Scientist: The target is a DksA C4-type domain-containing protein, possibly a single domain of it: MMSELEQLKEDICMKSFGRSRNLALAAGQCVKCGTYDLDFRDEPSQREYKLTVWCQSCQDDFFGLGSDGEIAWEEDED

The starting binder is an antibody Fv: VH: QVQLQQSDAELVKPGASVKISCKASGYTFTDYGMHWAKQKPEQGLEWIGYILPEVGFAKYNEKFKGKATLTADKSSSTAYMQLNSLTSEDSAVYFCKRPDSRHWGQGTTLTVSS VL: DIQMTQSPASLSVSVGETVTITCRASENVGSRLAWYQQKQGKSPQLLVYAISKLKDGVPSRFSGSGSGTQYSLKINSLQSEDFGSYYCQHMSFLSLTFGGGTRLEIK

Backbone model:
């Protein structure tokens, strides 16, 4: 039985990203960008995929990091 | 350039409410969350909570539930924090920041004076 | 909930000394650990990100290290401009956690 909280998360992802959270999670897909490439750099990132349903790249973008944990400072140095 | 510009210092009476703003520029406001932190004079930093501007979802540190309310206005690229039922314990500098390590607002000093 | 325990809370040291500040996390925090310096009356300034990477312009006398639950900031040969407060920080989707801070003072 789906809880009201789980339905809310589903509705938010459909509204924000145009993608079902539940289907993306079941298919091993990023709900934000749609990629199926779910290689995670560390265990915390793997754990947070189960929370947000975001791939490593979308997580890194949110936190301002490069693909290998580098900071995306280049746009600020000019 | 990414910039987070906070509203001016506030001097308020106990029991009042205040709304502090954080205007974002230089990036797509809805692409990132916005965190808020509190720092009492000569003390450490405390996390208050964050808001996700795209959807309006906010999450709070338990210590600040009922004290702080986070909102965002997508049309003005501005995040807001309202603090209610003010006491002297709320006197502090409050910062907004993006989730990344680099981008902080300049801080807003709140003084609650009886 | 992740807790960050930072030590020491304060130090009184002389210019030229070497100091080490530590943060212990209640669980593995991965690579999302940063160190900040804060001068009185100013916003925190980033020193180290991703555990060990120096922000551009930060002197090489600063270094970060650690893994799992134990992390350190080391300052070799302290300069007068290094006095102030230092914080470790972890961030996740659920929360943002600061260490309690270390105040570094002139002896």
């Amino acid at each position: 039985m789906m809880s009201e909280l789980e339905q809310l998360k589903e509705d938010i992802c459909m509204k924000s990203f145009g993608r079902s959270r539940n289907l993306a999670l079941a298919a091993g897909q990023c709900v934000k960008c749609g990629t199926y490439d779910l290689d995670f750099r560390d265990e915390p990132s793997q754990r947070e995929y189960k929370l947000t349903v975001w791939c490593q790249s979308c997580q890194d973008d949110f936190f301002g990091l490069g693909s290998d944990g580098e900071i995306a400072w280049e746009e600020d140095e000019d | 350039q990414v910039q987070l510009q906070q509203s001016d210092a506030e001097l308020v009476k106990p029991g009042a409410s205040v709304k502090i703003s954080c205007k974002a520029s230089g990036y797509t406001f809805t692409d990132y969350g916005m965190h808020w932190a509190k720092q009492k004079p000569e003390q450490g930093l405390e996390w208050i909570g964050y808001i996700l501007p795209e959807v309006g979802f906010a999450k709070y540190n338990e210590k600040f539930k009922g004290k702080a309310t986070l909102t965002a206005d997508k049309s003005s690229s501005t995040a807001y924090m309202q603090l209610n039922s003010l006491t002297s314990e709320d006197s502090a500098v409050y910062f907004c920041k993006r989730p990344d390590s680099r981008h902080w607002g300049q801080g807003t000093t709140l003084t609650v004076s009886s | 909930d992740i807790q960050m325990t930072q030590s020491p809370a304060s130090l009184s040291v002389s210019v030229g000394e070497t100091v080490t500040i530590t943060c212990r996390a209640s669980e593995n925090v991965g690579s999302r650990l940063a160190w900040y310096q804060q001068k009185q009356g100013k916003s925190p300034q980033l020193l180290v990100y991703a555990i060990s990477k120096l922000k551009d312009g930060v002197p090489s006398r600063f270094s970060g290290s650690g893994s799992g639950t134990q992390y350190s900031l080391k300052i070799n040969s302290l300069q007068s401009e290094d006095f102030g407060s230092y914080y470790c920080q972890h961030m996740s989707f659920l929360s943002l956690t600061f260490g309690g801070g270390t105040r570094l003072e002139i002896k």

How does it sit?

Colleague: All structures and binding effects here are computed predictions, not experimental measurements. H: and L: mark the binder's heavy and light chains, target residues have no prefix, and numbering is sequential along each chain.

H:Tyr32, H:Leu52, H:Pro99, L:Met91 and L:Phe93 gather around the target's helical pair Phe62 and Phe63. Salt bridges join L:Glu27 to Arg47, L:Arg32 to Glu48, and L:Lys53 to Glu70.

Scientist: Will the target be bound less tightly after H:Y32F with H:D100F?

Colleague: Yes, less tightly, the prediction says. Beforehand, H:Tyr32 rests against Phe62, while H:Asp100 in CDR-H3 only grazes that region. The variant cannot be placed reliably, so contacts cannot explain the loss.

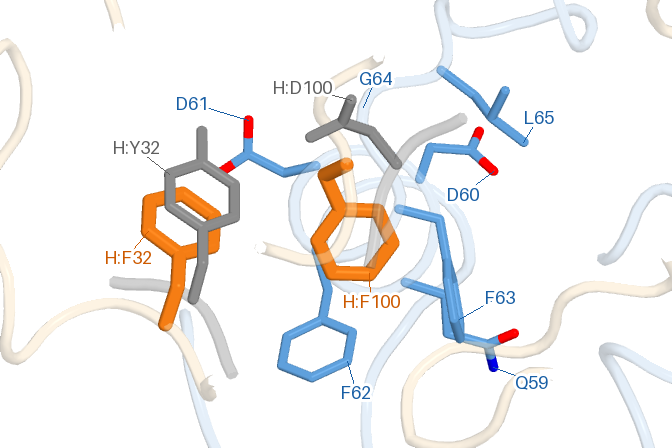
H:Y32F and H:D100F are overlaid on the earlier pose near Phe62 and Phe63, with old side chains gray, new ones orange and target residues blue. Here and below, any dashes link polar atoms that lie close in one sampled model; the description keeps to bonds found in a majority of the models.

Scientist: Predict the consequence of L:F93Y for target engagement.

Colleague: Probably weaker engagement. This CDR-L3 phenylalanine nestles among Glu48, Thr52, Trp54, Gln59, Phe62 and Phe63. An added hydroxyl may be awkward in this arrangement, though the variant's pose is uncertain.

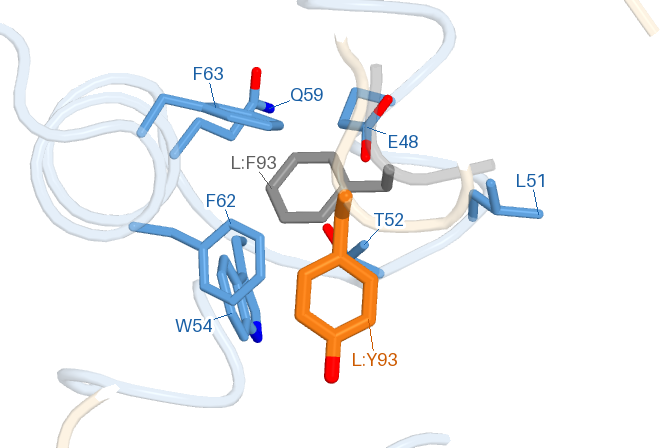
L:F93Y is shown with Glu48, Trp54, Phe62 and Phe63.

Scientist: How does L:G30L change affinity?

Colleague: It is predicted to lower it. L:Gly30 in CDR-L1 just brushes Asp42 and Pro44. Leucine could crowd them or strain the loop, but no dependable structure settles that.

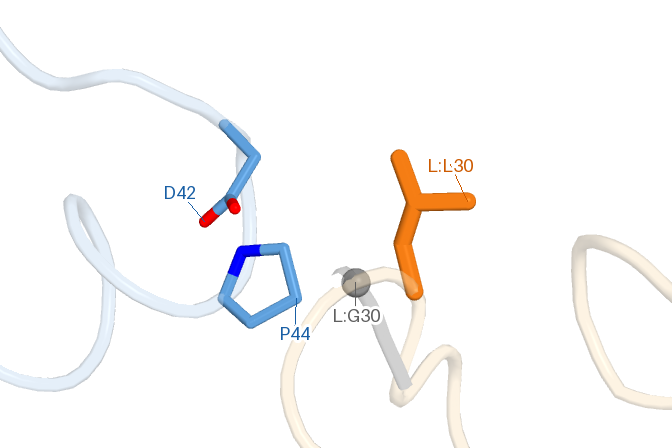
L:G30L is shown beside Asp42 and Pro44.

Scientist: Would H:R102I tighten or loosen the grip?

Colleague: Neither, as modelled. The CDR-H3 arginine lies against Trp73, whereas isoleucine meets Ile71, perhaps an even trade. The starting design remains the running best.

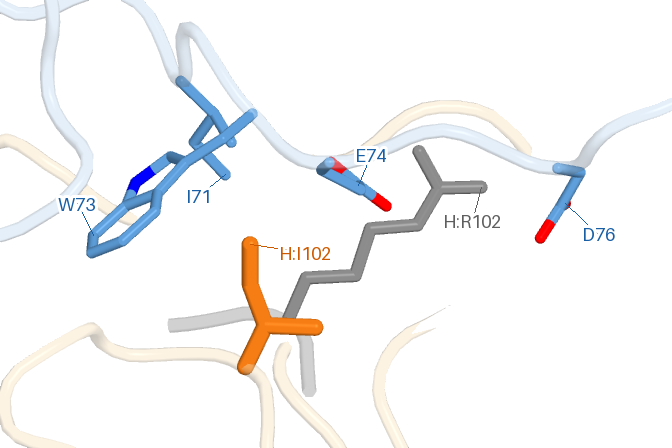
H:R102I is shown with Ile71 and Trp73.

Scientist: True or false: compared with the running best, H:F57W with L:R32F changes binding very little.

Colleague: False; predicted binding improves greatly, and both swaps carry forward. In CDR-H2, H:Phe57 has no consistent partner, while the larger tryptophan reaches Leu8. L:Phe32 gives up arginine's salt bridge but covers Pro44, Ser45, Glu48, Phe63 and Leu65, a partly nonpolar patch that plausibly suits a ring. The pose shifts, adding hydrogen bonds to Arg47, Gly64 and Leu65. This trial cannot divide the credit between the swaps.

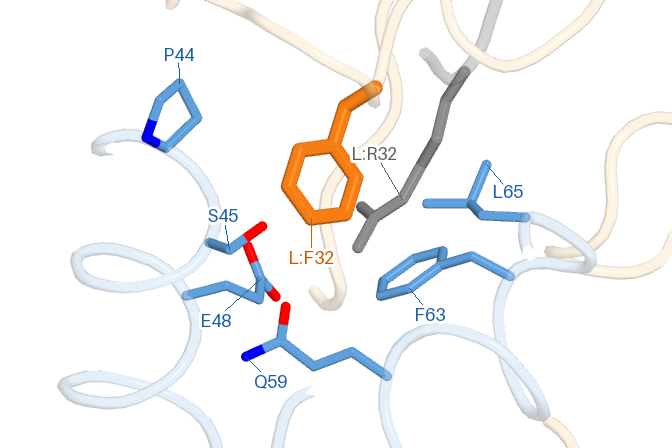
L:R32F is shown with Pro44, Ser45, Glu48, Phe63 and Leu65.

Scientist: Will the target be bound less tightly after H:P99A with H:D100N?

Colleague: Yes, far less tightly in the prediction. In the running best, H:Pro99 contacts Phe62 and H:Asp100 contacts Phe63. Losing proline's rigidity or aspartate's charge might unsettle CDR-H3, but the new contacts are unresolved.

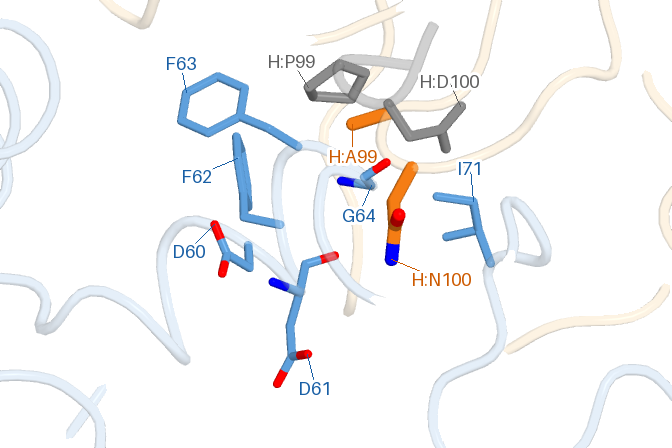
H:P99A and H:D100N are overlaid on the earlier pose near Phe62 and Phe63.

Scientist: Predict what H:S101T does to engagement.

Colleague: Stronger engagement is expected, so threonine stays. Serine hardly reaches Phe63, whereas threonine's backbone hydrogen-bonds to that residue's backbone. Its branched side chain may steady the loop. Elsewhere, H:Val55 gains contact with Leu8, and H:Trp57 with Leu5.

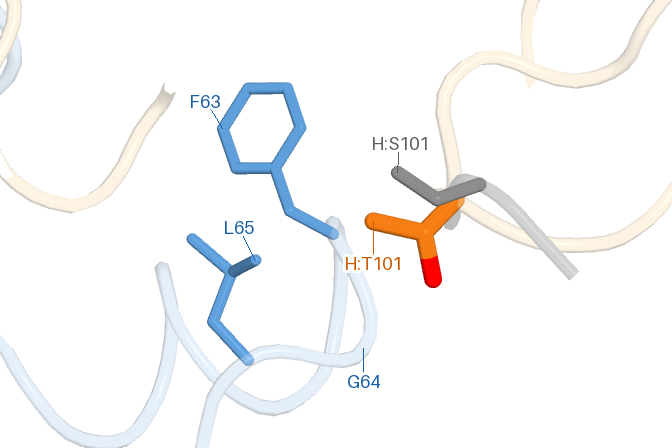
H:S101T is shown with Phe63, Gly64 and Leu65.

Scientist: How does L:F32V change affinity?

Colleague: It sharply lowers computed affinity. Valine retains Phe63 but loses Pro44, Ser45, Glu48 and Leu65. This single swap suggests that being hydrophobic is insufficient here: the side chain needs enough breadth to span the patch.

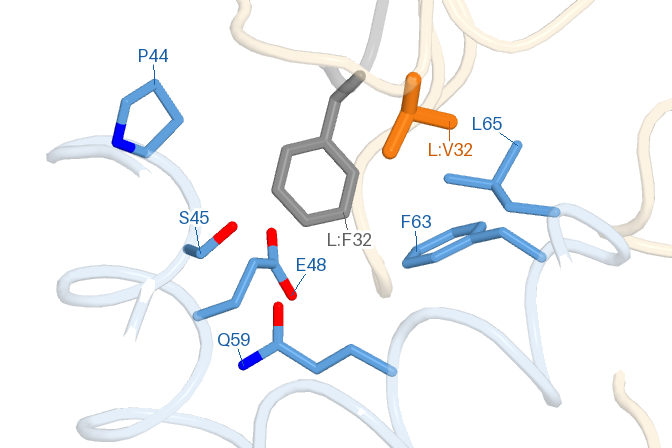
L:F32V is shown with Pro44, Glu48, Phe63 and Leu65.

Scientist: Would L:A50E with L:M91Y tighten or loosen the grip?

Colleague: Loosen it greatly, by prediction. L:Ala50 in CDR-L2 skims Leu65; glutamate forms a salt bridge with Arg41 but also approaches the negative Asp60. L:Tyr91 meets Phe63, as methionine does. The pose moves, and L:Phe32 and L:Lys53 lose Leu65. Repulsion, added bulk or both could outweigh the new bridge.

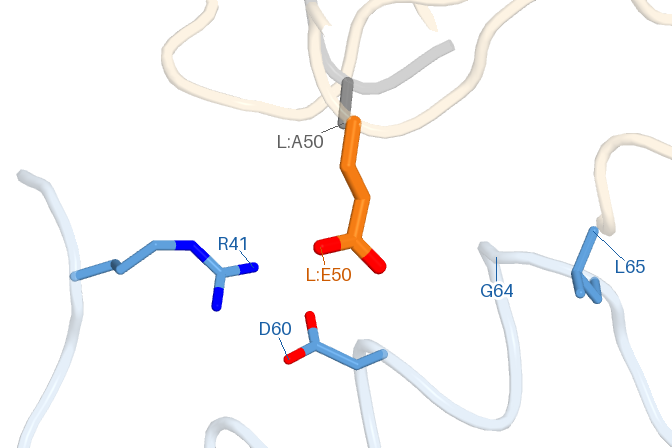
L:A50E is shown with Arg41, Asp60 and Leu65.

Scientist: True or false: L:L94M changes binding very little.

Colleague: True, as modelled. Leucine and methionine both lean on Leu51, apparently offering similar nonpolar surfaces. The running best keeps leucine.

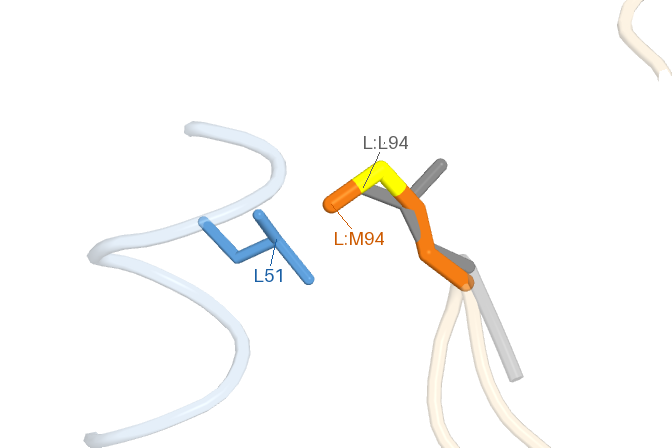
L:L94M is shown beside Leu51.

Scientist: Will the target be bound less tightly after L:L94Y?

Colleague: No, tighter binding is predicted, and this becomes the running best. Tyrosine keeps Leu51 and also reaches Lys9, whose long side chain can lie along an aromatic ring. Linking those two target helices may explain the gain. New hydrogen bonds also join H:Asp31 to Ser16 and H:Tyr32 to the target's Lys32.

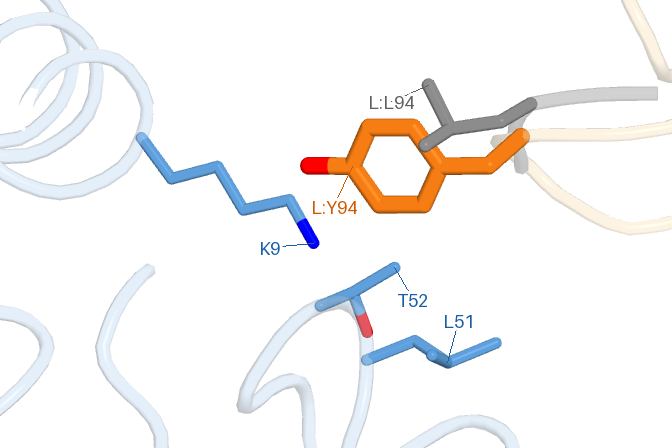
L:L94Y is shown with Lys9, Leu51 and Thr52.

Scientist: Predict the consequence of H:P99V with H:D100F.

Colleague: Much weaker engagement is expected. Both original residues touch Phe62, and the aspartate also touches Phe63. The variant has no trustworthy placement, so a distorted or crowded loop is only a guess.

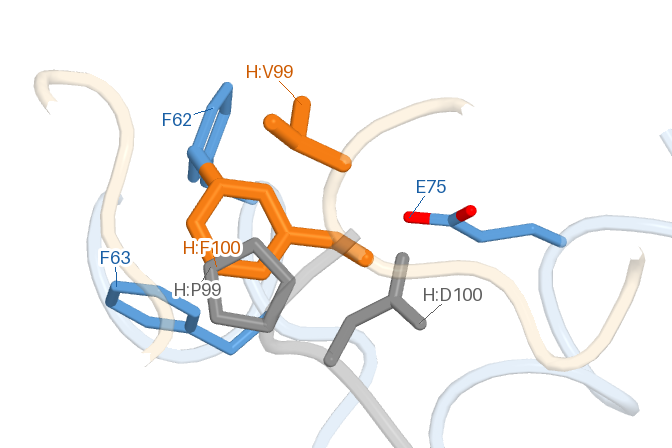
H:P99V and H:D100F are shown with Phe62, Phe63 and Glu75.

Scientist: How does H:P99N with L:N28S change affinity?

Colleague: It lowers predicted affinity substantially. Local contacts don't explain why: H:Asn99 still meets Phe62, and L:Ser28 preserves both the Pro44 contact and the backbone hydrogen bond to Arg47. Farther away, the hydrogen bonds to Ser16 and Lys32 disappear, and H:Lys74 approaches the similarly charged Lys15, suggesting an indirect cost.

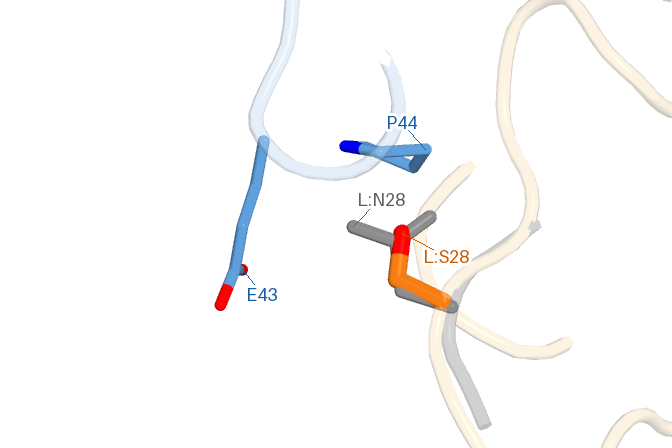
L:N28S is shown with Glu43 and Pro44.

Scientist: Would H:R102F with L:F93Y tighten or loosen the grip?

Colleague: Tighten it, according to the prediction, and both swaps are kept. H:Arg102 has no stable partner by now, while phenylalanine settles against Phe63 and Gly64. L:Tyr93 preserves the contacts with Thr52, Trp54 and Phe62 and the backbone hydrogen bond to Glu48. H:Thr101 trades its backbone-to-backbone bond for packing against Phe63.

It is tempting to credit H:Phe102, since L:F93Y alone fares worse in the starting design. But the surroundings differ now, and this trial isolates neither swap.

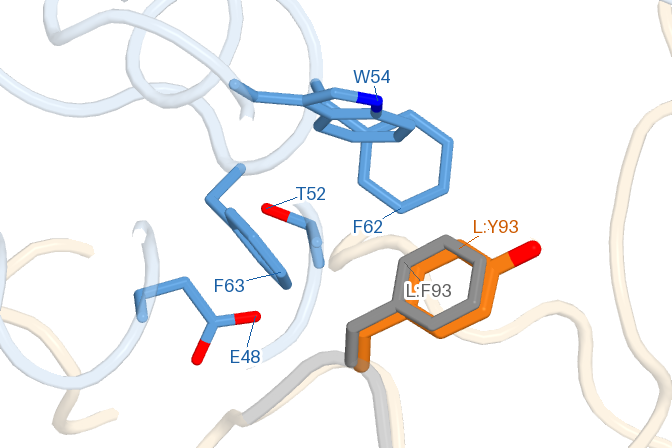
L:F93Y is shown with Glu48, Thr52, Trp54 and Phe62.

Scientist: True or false: H:T30I with H:Y32K changes binding very little.

Colleague: False; computed binding deteriorates badly. In CDR-H1, H:Thr30 lightly touches Ile12 and Ser16, while isoleucine finds no lasting contact. H:Lys32 keeps Phe62 and hydrogen-bonds to its backbone, but loses tyrosine's contact with Trp54 and its hydrogen bond to the target's Lys32. H:Asp31 also loses Ser16. The missing ring may matter, though either swap could contribute.

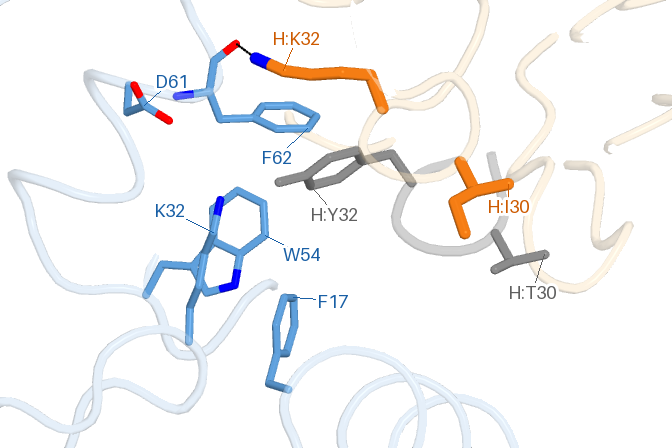
H:T30I and H:Y32K are shown with the target's Phe17, Lys32, Trp54 and Phe62.

Scientist: Which design is best overall?

Colleague: The one carrying H:F57W, H:S101T, H:R102F, L:R32F, L:F93Y and L:L94Y, predicted to bind far better than the start: VH: QVQLQQSDAELVKPGASVKISCKASGYTFTDYGMHWAKQKPEQGLEWIGYILPEVGWAKYNEKFKGKATLTADKSSSTAYMQLNSLTSEDSAVYFCKRPDTFHWGQGTTLTVSS VL: DIQMTQSPASLSVSVGETVTITCRASENVGSFLAWYQQKQGKSPQLLVYAISKLKDGVPSRFSGSGSGTQYSLKINSLQSEDFGSYYCQHMSYYSLTFGGGTRLEIK

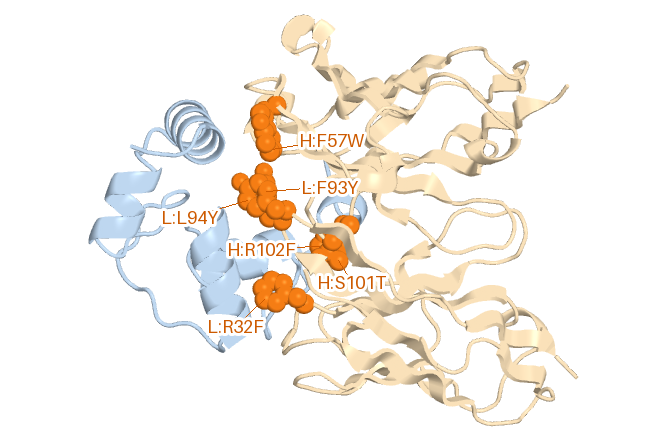
The final complex shows the target in pale blue and the binder in pale orange, with side chains that differ from the start as orange spheres.

Scientist: What does this target want from a binder?

Colleague: The predictions favor a largely aromatic enclosure for Phe62 and Phe63. H:Tyr32, H:Pro99, H:Asp100 and L:Tyr93 meet Phe62, while H:Thr101, H:Phe102, L:Phe32 and L:Met91 meet Phe63. Single swaps give the clearest support to a broad ring at L:Phe32, a small branched side chain at H:Thr101, and the reach of L:Tyr94 from Leu51 to Lys9.

Around that core, the favored design sets nonpolar H:Leu52, H:Val55 and H:Trp57 along Leu5, Leu8 and Ile12, with salt bridges from H:Glu54 to Lys15 and L:Glu27 to Arg47.

The predictions disfavor shrinking L:Phe32 to valine or enlarging L:Gly30 to leucine. They also discourage replacing H:Tyr32, H:Pro99 or H:Asp100, or combining L:A50E with L:M91Y, although those warnings rest entirely on paired swaps.